Substitutions in a Minibinder Against a Betaproteobacterial Activator Protein

The target is an activator protein from Betaproteobacteria.

Target sequence: MQRFALLSRTAALALGLAAASAFAVTITPPGPGGAAMPFSAVGPAKVGKFGIDLDCKAVFSGTVDGYGNVAITSASFSGGALCKVIKPTASVTSPWTGHVDTATQLTLDNVAVNVKSPIGGGLCGPTKIVGSVADNGSETVIGLDAAQLSGGCSISATLSTTPYMRVTP

Starting binder sequence: NNREMLEDMRRVHRTMSRHLRRKRREYLRMLRSASESSEEEIREFREDLLEEKRFFRRLERKYYRALREARRQQQQ

Here is the predicted structure of the unmutated complex.
């Protein structure tokens, strides 16, 4: 009985989804209708406070589905001595949630980092930020360009994904 | 808020200063007891200390600039 009720209501929602898909993107893999699959994004990052940047390596990990729904469930900053004091909040139970909005834009919500001693200052974020996505046919790059977090922090990053994911408008 | 940022900068300047004094003392202890620490461990500690000092010098310059600007605005 629930299957028939869902199918009947899904048919009405399918008209709504068709209207939404005029502006939606497809992420391949996993492809149209594809379930969330794991991905990572790795590259250089700058974490700023007081207008002073720390040059770090960032690793974001999480999942993406074929509709461009993103969940970052783990994040880390490394490379320099002070990069280790930056503790991203992303976790399986409190992910940074997001969506690939267009072939060139993504949005991440719930983005936050804890800044530990000796820098300190506590939590930056949570904040909703807008970034970029770029697909050149062989590499998928997520970009953050001095994305501002509440608490006076900023994040810049250029992160290459694994696997490569084609972003189709 | 400039006042809130200045207070935050002052706090971080103080905590980083104490931290760097502590790390410098630890580095000197490592040098005196070199037979207990490997050469690689001492080199890595020194490199971290220098990187942290570079960050602190940038912070210190910005903090003292912000202090001077705040004093100038109070005189107007």
């Amino acid at each position: 009985m629930q299957r028939f009720a869902l199918l009947s209501r899904t048919a009405a929602l399918a008209l709504g989804l068709a209207a939404a898909s005029a502006f939606a993107v497809t992420i391949t893999p996993p492809g149209p209708g594809g379930a969330a699959m794991p991905f990572s994004a790795v590259g250089p990052a700058k974490v700023g406070k007081f207008g002073i940047d720390l040059d770090c390596k960032a690793v974001f990990s999480g999942t993406v589905d074929g509709y461009g729904n993103v969940a970052i469930t783990s994040a880390s900053f490394s490379g320099g001595a002070l990069c280790k004091v930056i503790k991203p909040t992303a976790s399986v139970t409190s992910p940074w949630t997001g969506h690939v909005d267009t072939a060139t834009q993504l949005t991440l919500d719930n983005v936050a980092v804890n800044v530990k001693s000796p820098i300190g200052g506590g939590l930056c974020g949570p904040t909703k930020i807008v970034g970029s996505v770029a697909d050149n046919g062989s590499e998928t790059v997520i970009g953050l360009d001095a994305a501002q977090l509440s608490g006076g922090c900023s994040i810049s990053a250029t992160l290459s994904t694994t696997p490569y994911m084609r972003v189709t408008p | 808020n400039n006042r809130e940022m200045l207070e935050d900068m002052r706090r971080v300047h103080r905590t980083m200063s104490r931290h760097l004094r502590r790390k410098r003392r630890e580095y000197l202890r490592m040098l005196r007891s070199a037979s207990e620490s490997s050469e690689e461990e001492i080199r890595e500690f020194r490199e971290d200390l220098l990187e942290e000092k570079r960050f602190f010098r940038r912070l210190e310059r910005k903090y003292y600039r912000a202090l001077r600007e705040a004093r100038r605005q109070q005189q107007q």

All structures and binding outcomes here are predictions from a modelled interface, not measurements.

The first mutant combines V12W and M16Y in the binder's first helix with F55W in its second. V12 rests against target F50 and I119, M16 against target P118 and I119, and F55 among target I52, L54, L82 and I119. Together the substitutions are expected to reduce affinity greatly, and the starting design is kept. The mutant has no reliable placement on the target, perhaps because three enlarged side chains overcrowd one hydrophobic patch.

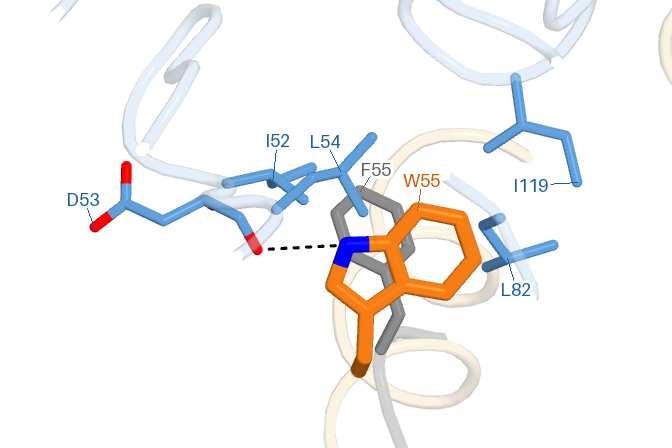
F55W beside target I52, L54, L82 and I119, with the old side chain gray, the new one orange and target residues blue. Dashes in these pictures mark polar contacts in a single prediction; the text goes by what most predictions agree on, which may be fewer bonds.

The second mutant carries L20V, E51Q and R58Q. L20 makes no lasting target contact. On the second helix, E51 touches target G80 and A81 and hydrogen-bonds to the A81 backbone, while R58 lies against target I52. The modelled interface improves, and this becomes the best design so far. Q51 hydrogen-bonds to the backbones of both target A81 and L82, Q58 still meets target I52, and V20 stays out of contact, although binder E52 loses touch with target A81. An amide, able both to donate and to accept hydrogen bonds, may suit this backbone better than a carboxylate, but no substitution can be credited alone.

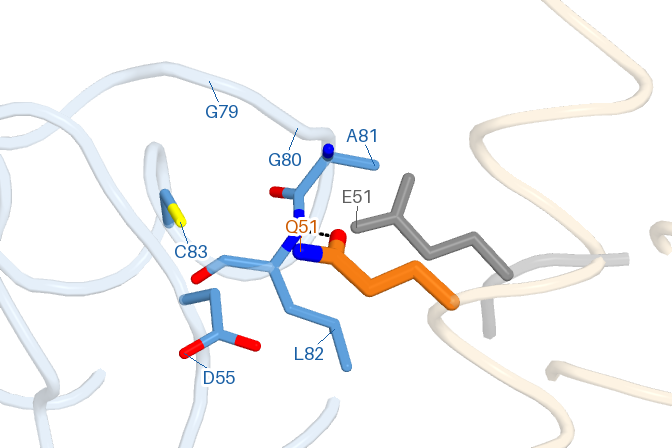
E51Q with target G80, A81, L82 and their neighbors.

Q51T next replaces that backbone-bonding glutamine with a shorter, branched polar residue. It is predicted to diminish binding sharply, so Q51 stays. No dependable bound structure emerges. Threonine can form hydrogen bonds too, but it probably cannot reach the backbone of target A81 and L82.

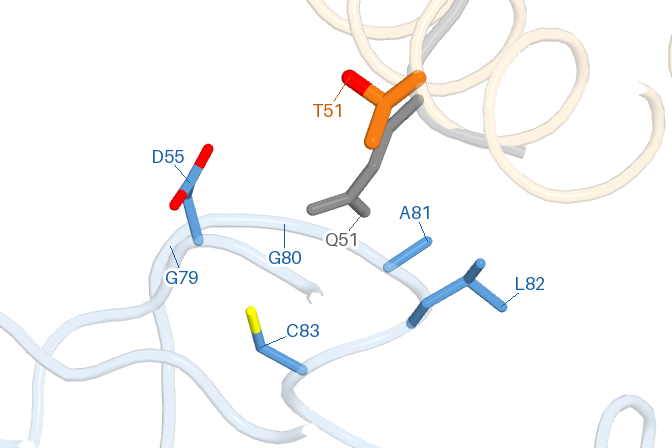
Q51T laid onto the earlier pose, near target G80, A81 and L82.

Q58E puts a negative charge on the side chain lying against target I52. Predicted affinity is essentially unchanged, and Q58 is retained. E58 keeps the same contact, while binder Q51 loses its packing against target G80. Arginine, glutamine and glutamate all touch target I52 from here, which suggests that their shared methylene groups matter more than their tips.

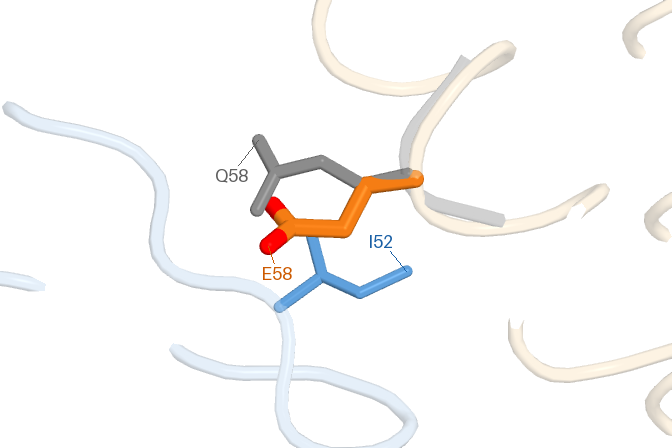
Q58E beside target I52.

D48F places an aromatic ring on the second helix, where aspartate touches target A81 and now also hydrogen-bonds to its backbone. The mutant is a far poorer predicted binder and is set aside. Its position on the target is uncertain. Phenylalanine cannot make the side-chain hydrogen bond, and it may also be too bulky for this spot.

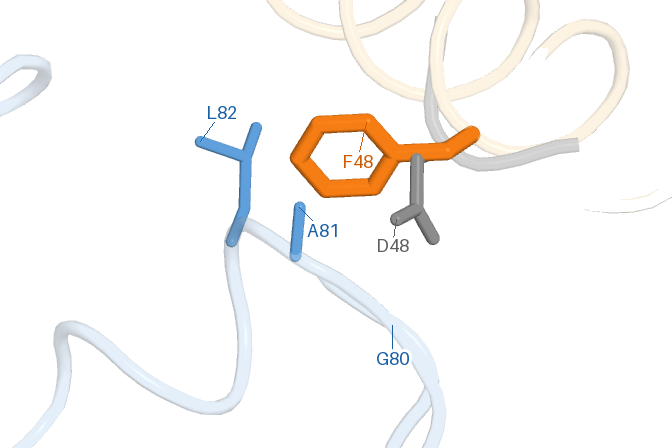
D48F overlaid on the earlier pose, with target G80, A81 and L82.

F45A removes a second-helix ring that has no stable contact with the target. The substitution is expected to enhance affinity, and it joins L20V, E51Q and R58Q in the best design so far. A45 makes no stable contact either, so the contacts do not explain the gain.

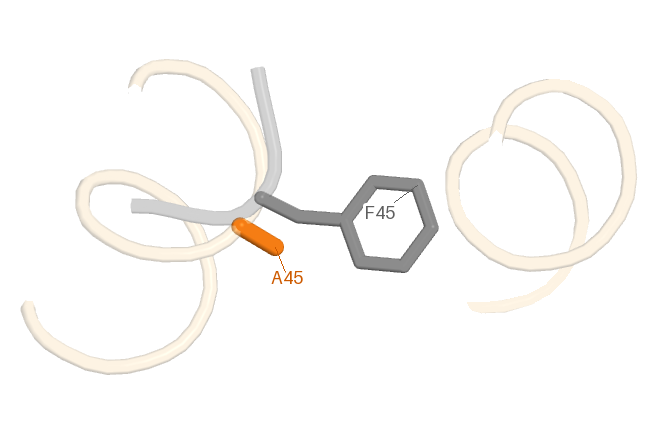
F45A, with no target residue close enough to be drawn.

The next mutant combines H19Y, D48E and L59F. H19, on the first helix, leans on target P118, D48 bonds to the target A81 backbone, and L59, on the second helix, contacts target F50 and I52. The modelled interface deteriorates severely, and none of the three is kept. No convincing complex remains to inspect. Each replacement is larger than the original, so crowding is plausible, but the responsible position cannot be identified.

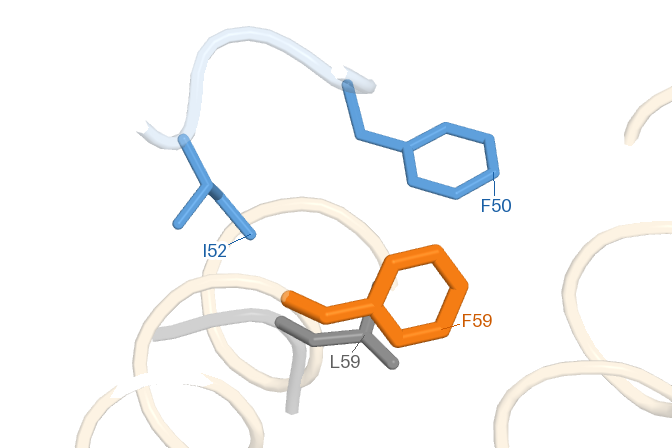
L59F laid onto the earlier pose, beside target F50 and I52.

H19V changes only the histidine that meets target P118. A large loss of affinity is predicted, and H19 stays. The binder can no longer be placed reliably. Flat rings often stack well against proline, and a short, branched valine may fail to reach it, besides being less comfortable in a helix.

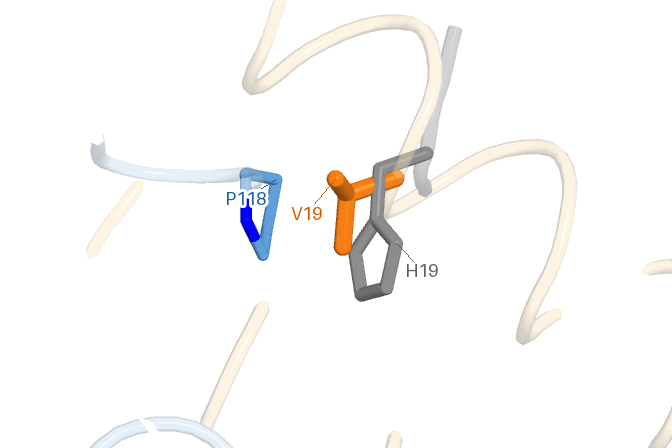
H19V overlaid on the earlier pose, next to target P118.

M16K, E52R and L59D come together in the following mutant. At this stage M16 touches target L82 and P118, binder E52 touches target L82, and L59 sits against target F50 and I52. The combination is predicted to diminish binding greatly and is dropped. It yields no trustworthy binding arrangement. A likely cause is the cost of burying charges at positions 16 and 59 against nonpolar side chains, though the charge reversal at 52 may contribute.

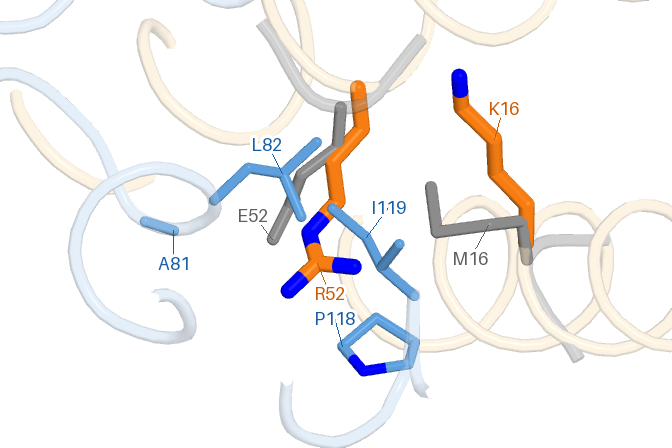
M16K and E52R on the earlier pose, with target A81, L82, P118 and I119.

Another mutant carries M9I, R11N and K62P. On the first helix, M9 contacts target F50 and R11 only grazes target I119, G120 and G121. On the second, K62 lies along target G51 and I52. This is a much poorer predicted binder, so the best design so far stands. Its contacts cannot be assigned with confidence. Proline lacks the backbone hydrogen that a helix needs, making K62P a natural suspect, although it is not tested alone.

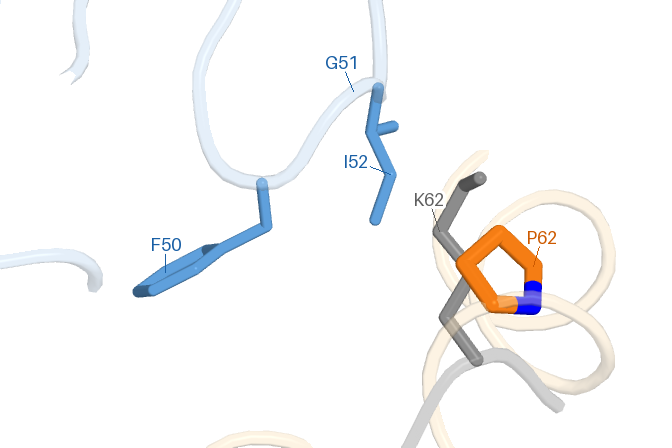
K62P laid onto the earlier pose, near target F50, G51 and I52.

M5L, R11E and V12I all fall in the first helix. M5 currently has no consistent target contact, R11 brushes the target loop from I119 to G121, and V12 touches target F50 and I119. The set is expected to reduce affinity steeply and is not carried forward. No well-defined complex results. Isoleucine may be too large for position 12, or the new negative charge at 11 may be unfavorable, but these effects cannot be separated.

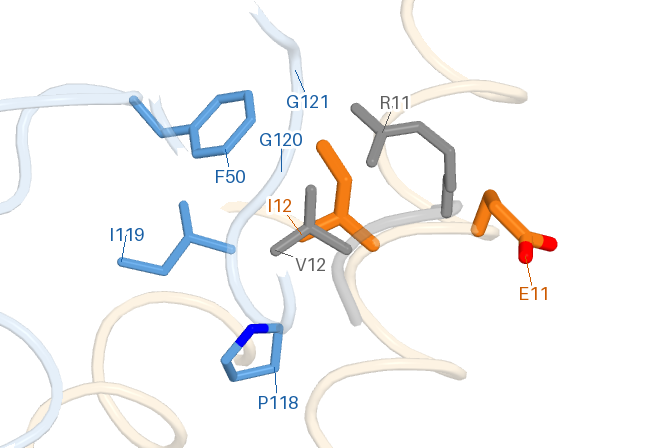
V12I and R11E on the earlier pose, with target F50 and P118 through G121.

D8R reverses the charge of a first-helix residue that rests against target F50. The modelled interface deteriorates markedly, and D8 remains. With no reliable bound structure, the cause can only be inferred. Target K49 is adjacent to F50, and its positive charge might repel a long arginine.

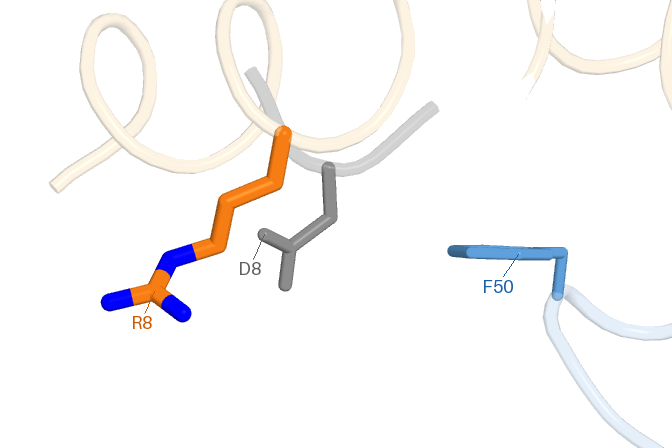
D8R overlaid on the earlier pose, beside target F50.

V12S exchanges the hydrophobic valine against target F50 and I119 for a small polar residue. It is predicted to boost binding and enters the best design so far. S12 still touches target F50 and now hydrogen-bonds to the backbone of target I119. Nearby, binder T15 gains packing against target P118, and M16 against target I119. The smaller side chain probably lets the helix settle against this loop while its hydroxyl satisfies a backbone group. That reading also fits the earlier mutants containing the larger V12W and V12I, though both had other substitutions.

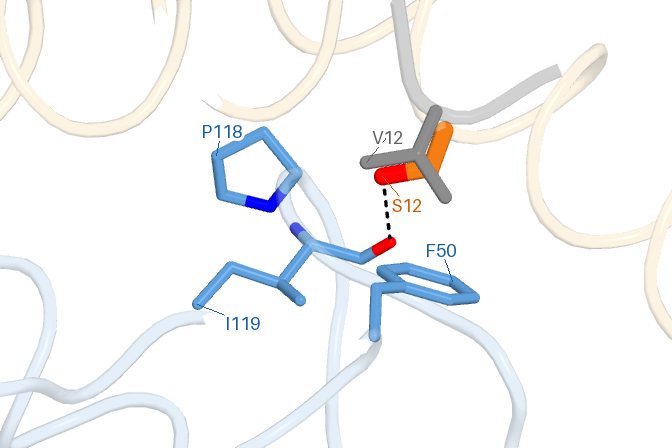
V12S with target F50, P118 and I119.

M16G removes the side chain that now spans target L82, P118 and I119. Predicted binding is greatly diminished, and M16 is kept. G16 makes only glancing contact with target P118 and I119. Binder S12 shifts its backbone hydrogen bond from target I119 to G120, and F55 loses target L54. Binder D8 gains a salt bridge to target K49 and H19 reaches target I119, but these evidently do not compensate. Glycine probably leaves a cavity in the hydrophobic contact and may loosen the helix.

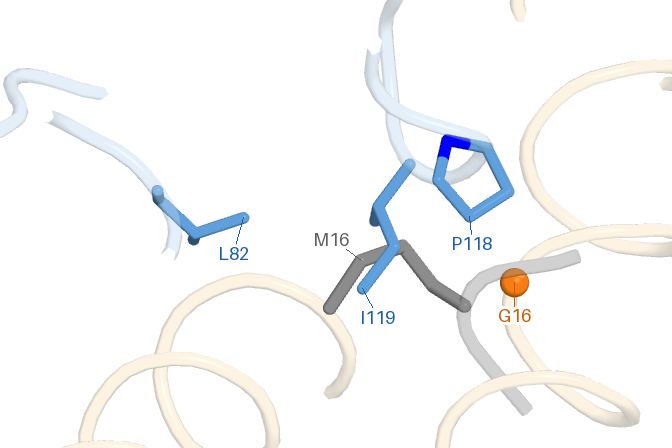
M16G with target L82, P118 and I119.

A further mutant combines D8E, E36D and L67K. D8 touches target F50, whereas E36 in the binder's loop and L67 in its second helix have no persistent target contacts. Expected affinity stays about the same, and the substitutions are not adopted. E8 keeps the contact with target F50 and adds a salt bridge to target K49, while D36 and K67 remain out of contact. Water may compete for the charged pair and limit its value, or the other substitutions may offset it.

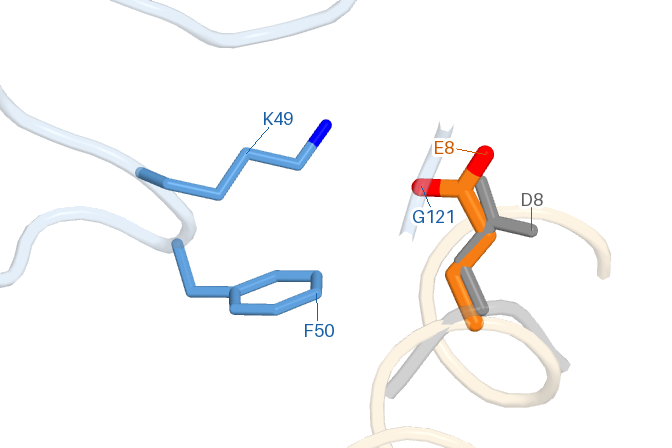
D8E with target K49, F50 and G121.

The best design overall carries V12S, L20V, F45A, E51Q and R58Q. It is a far better predicted binder than the starting design, and its interface is modelled with confidence.

Final binder sequence: NNREMLEDMRRSHRTMSRHVRRKRREYLRMLRSASESSEEEIREAREDLLQEKRFFRQLERKYYRALREARRQQQQ

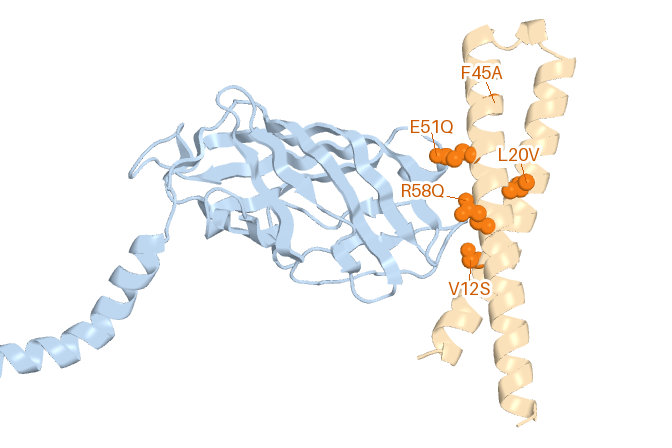
The final complex, with the target pale blue, the binder pale orange and side chains that differ from the start shown as orange spheres.

For this target, the predictions favor a hydrophobic center bordered by polar groups that bond to the target backbone. Binder M16, F55 and L59 cover the nonpolar surface formed by target F50, I52, L54, L82, P118 and I119. Binder M5, D8 and M9 add contacts to target F50, the H19 ring meets target P118, binder E52 meets target L82, and Q58 and K62 lie against target I52. Small hydroxyl side chains at binder positions 12 and 15 bond to the backbone of target I119 and P118, while aspartate at 48 and glutamine at 51 between them engage that of target A81 and L82. Position 58 accepts glutamine or glutamate, position 8 appears to suit an acidic residue, and alanine is preferred to phenylalanine at 45 for reasons the contacts do not reveal.

The predictions argue against glycine at 16, valine at 19, phenylalanine at 48, threonine at 51 and arginine at 8. Less directly, because the evidence comes from combined substitutions, they also disfavor enlarging several interface residues at once, placing charges in the hydrophobic center and putting proline in a contacting helix.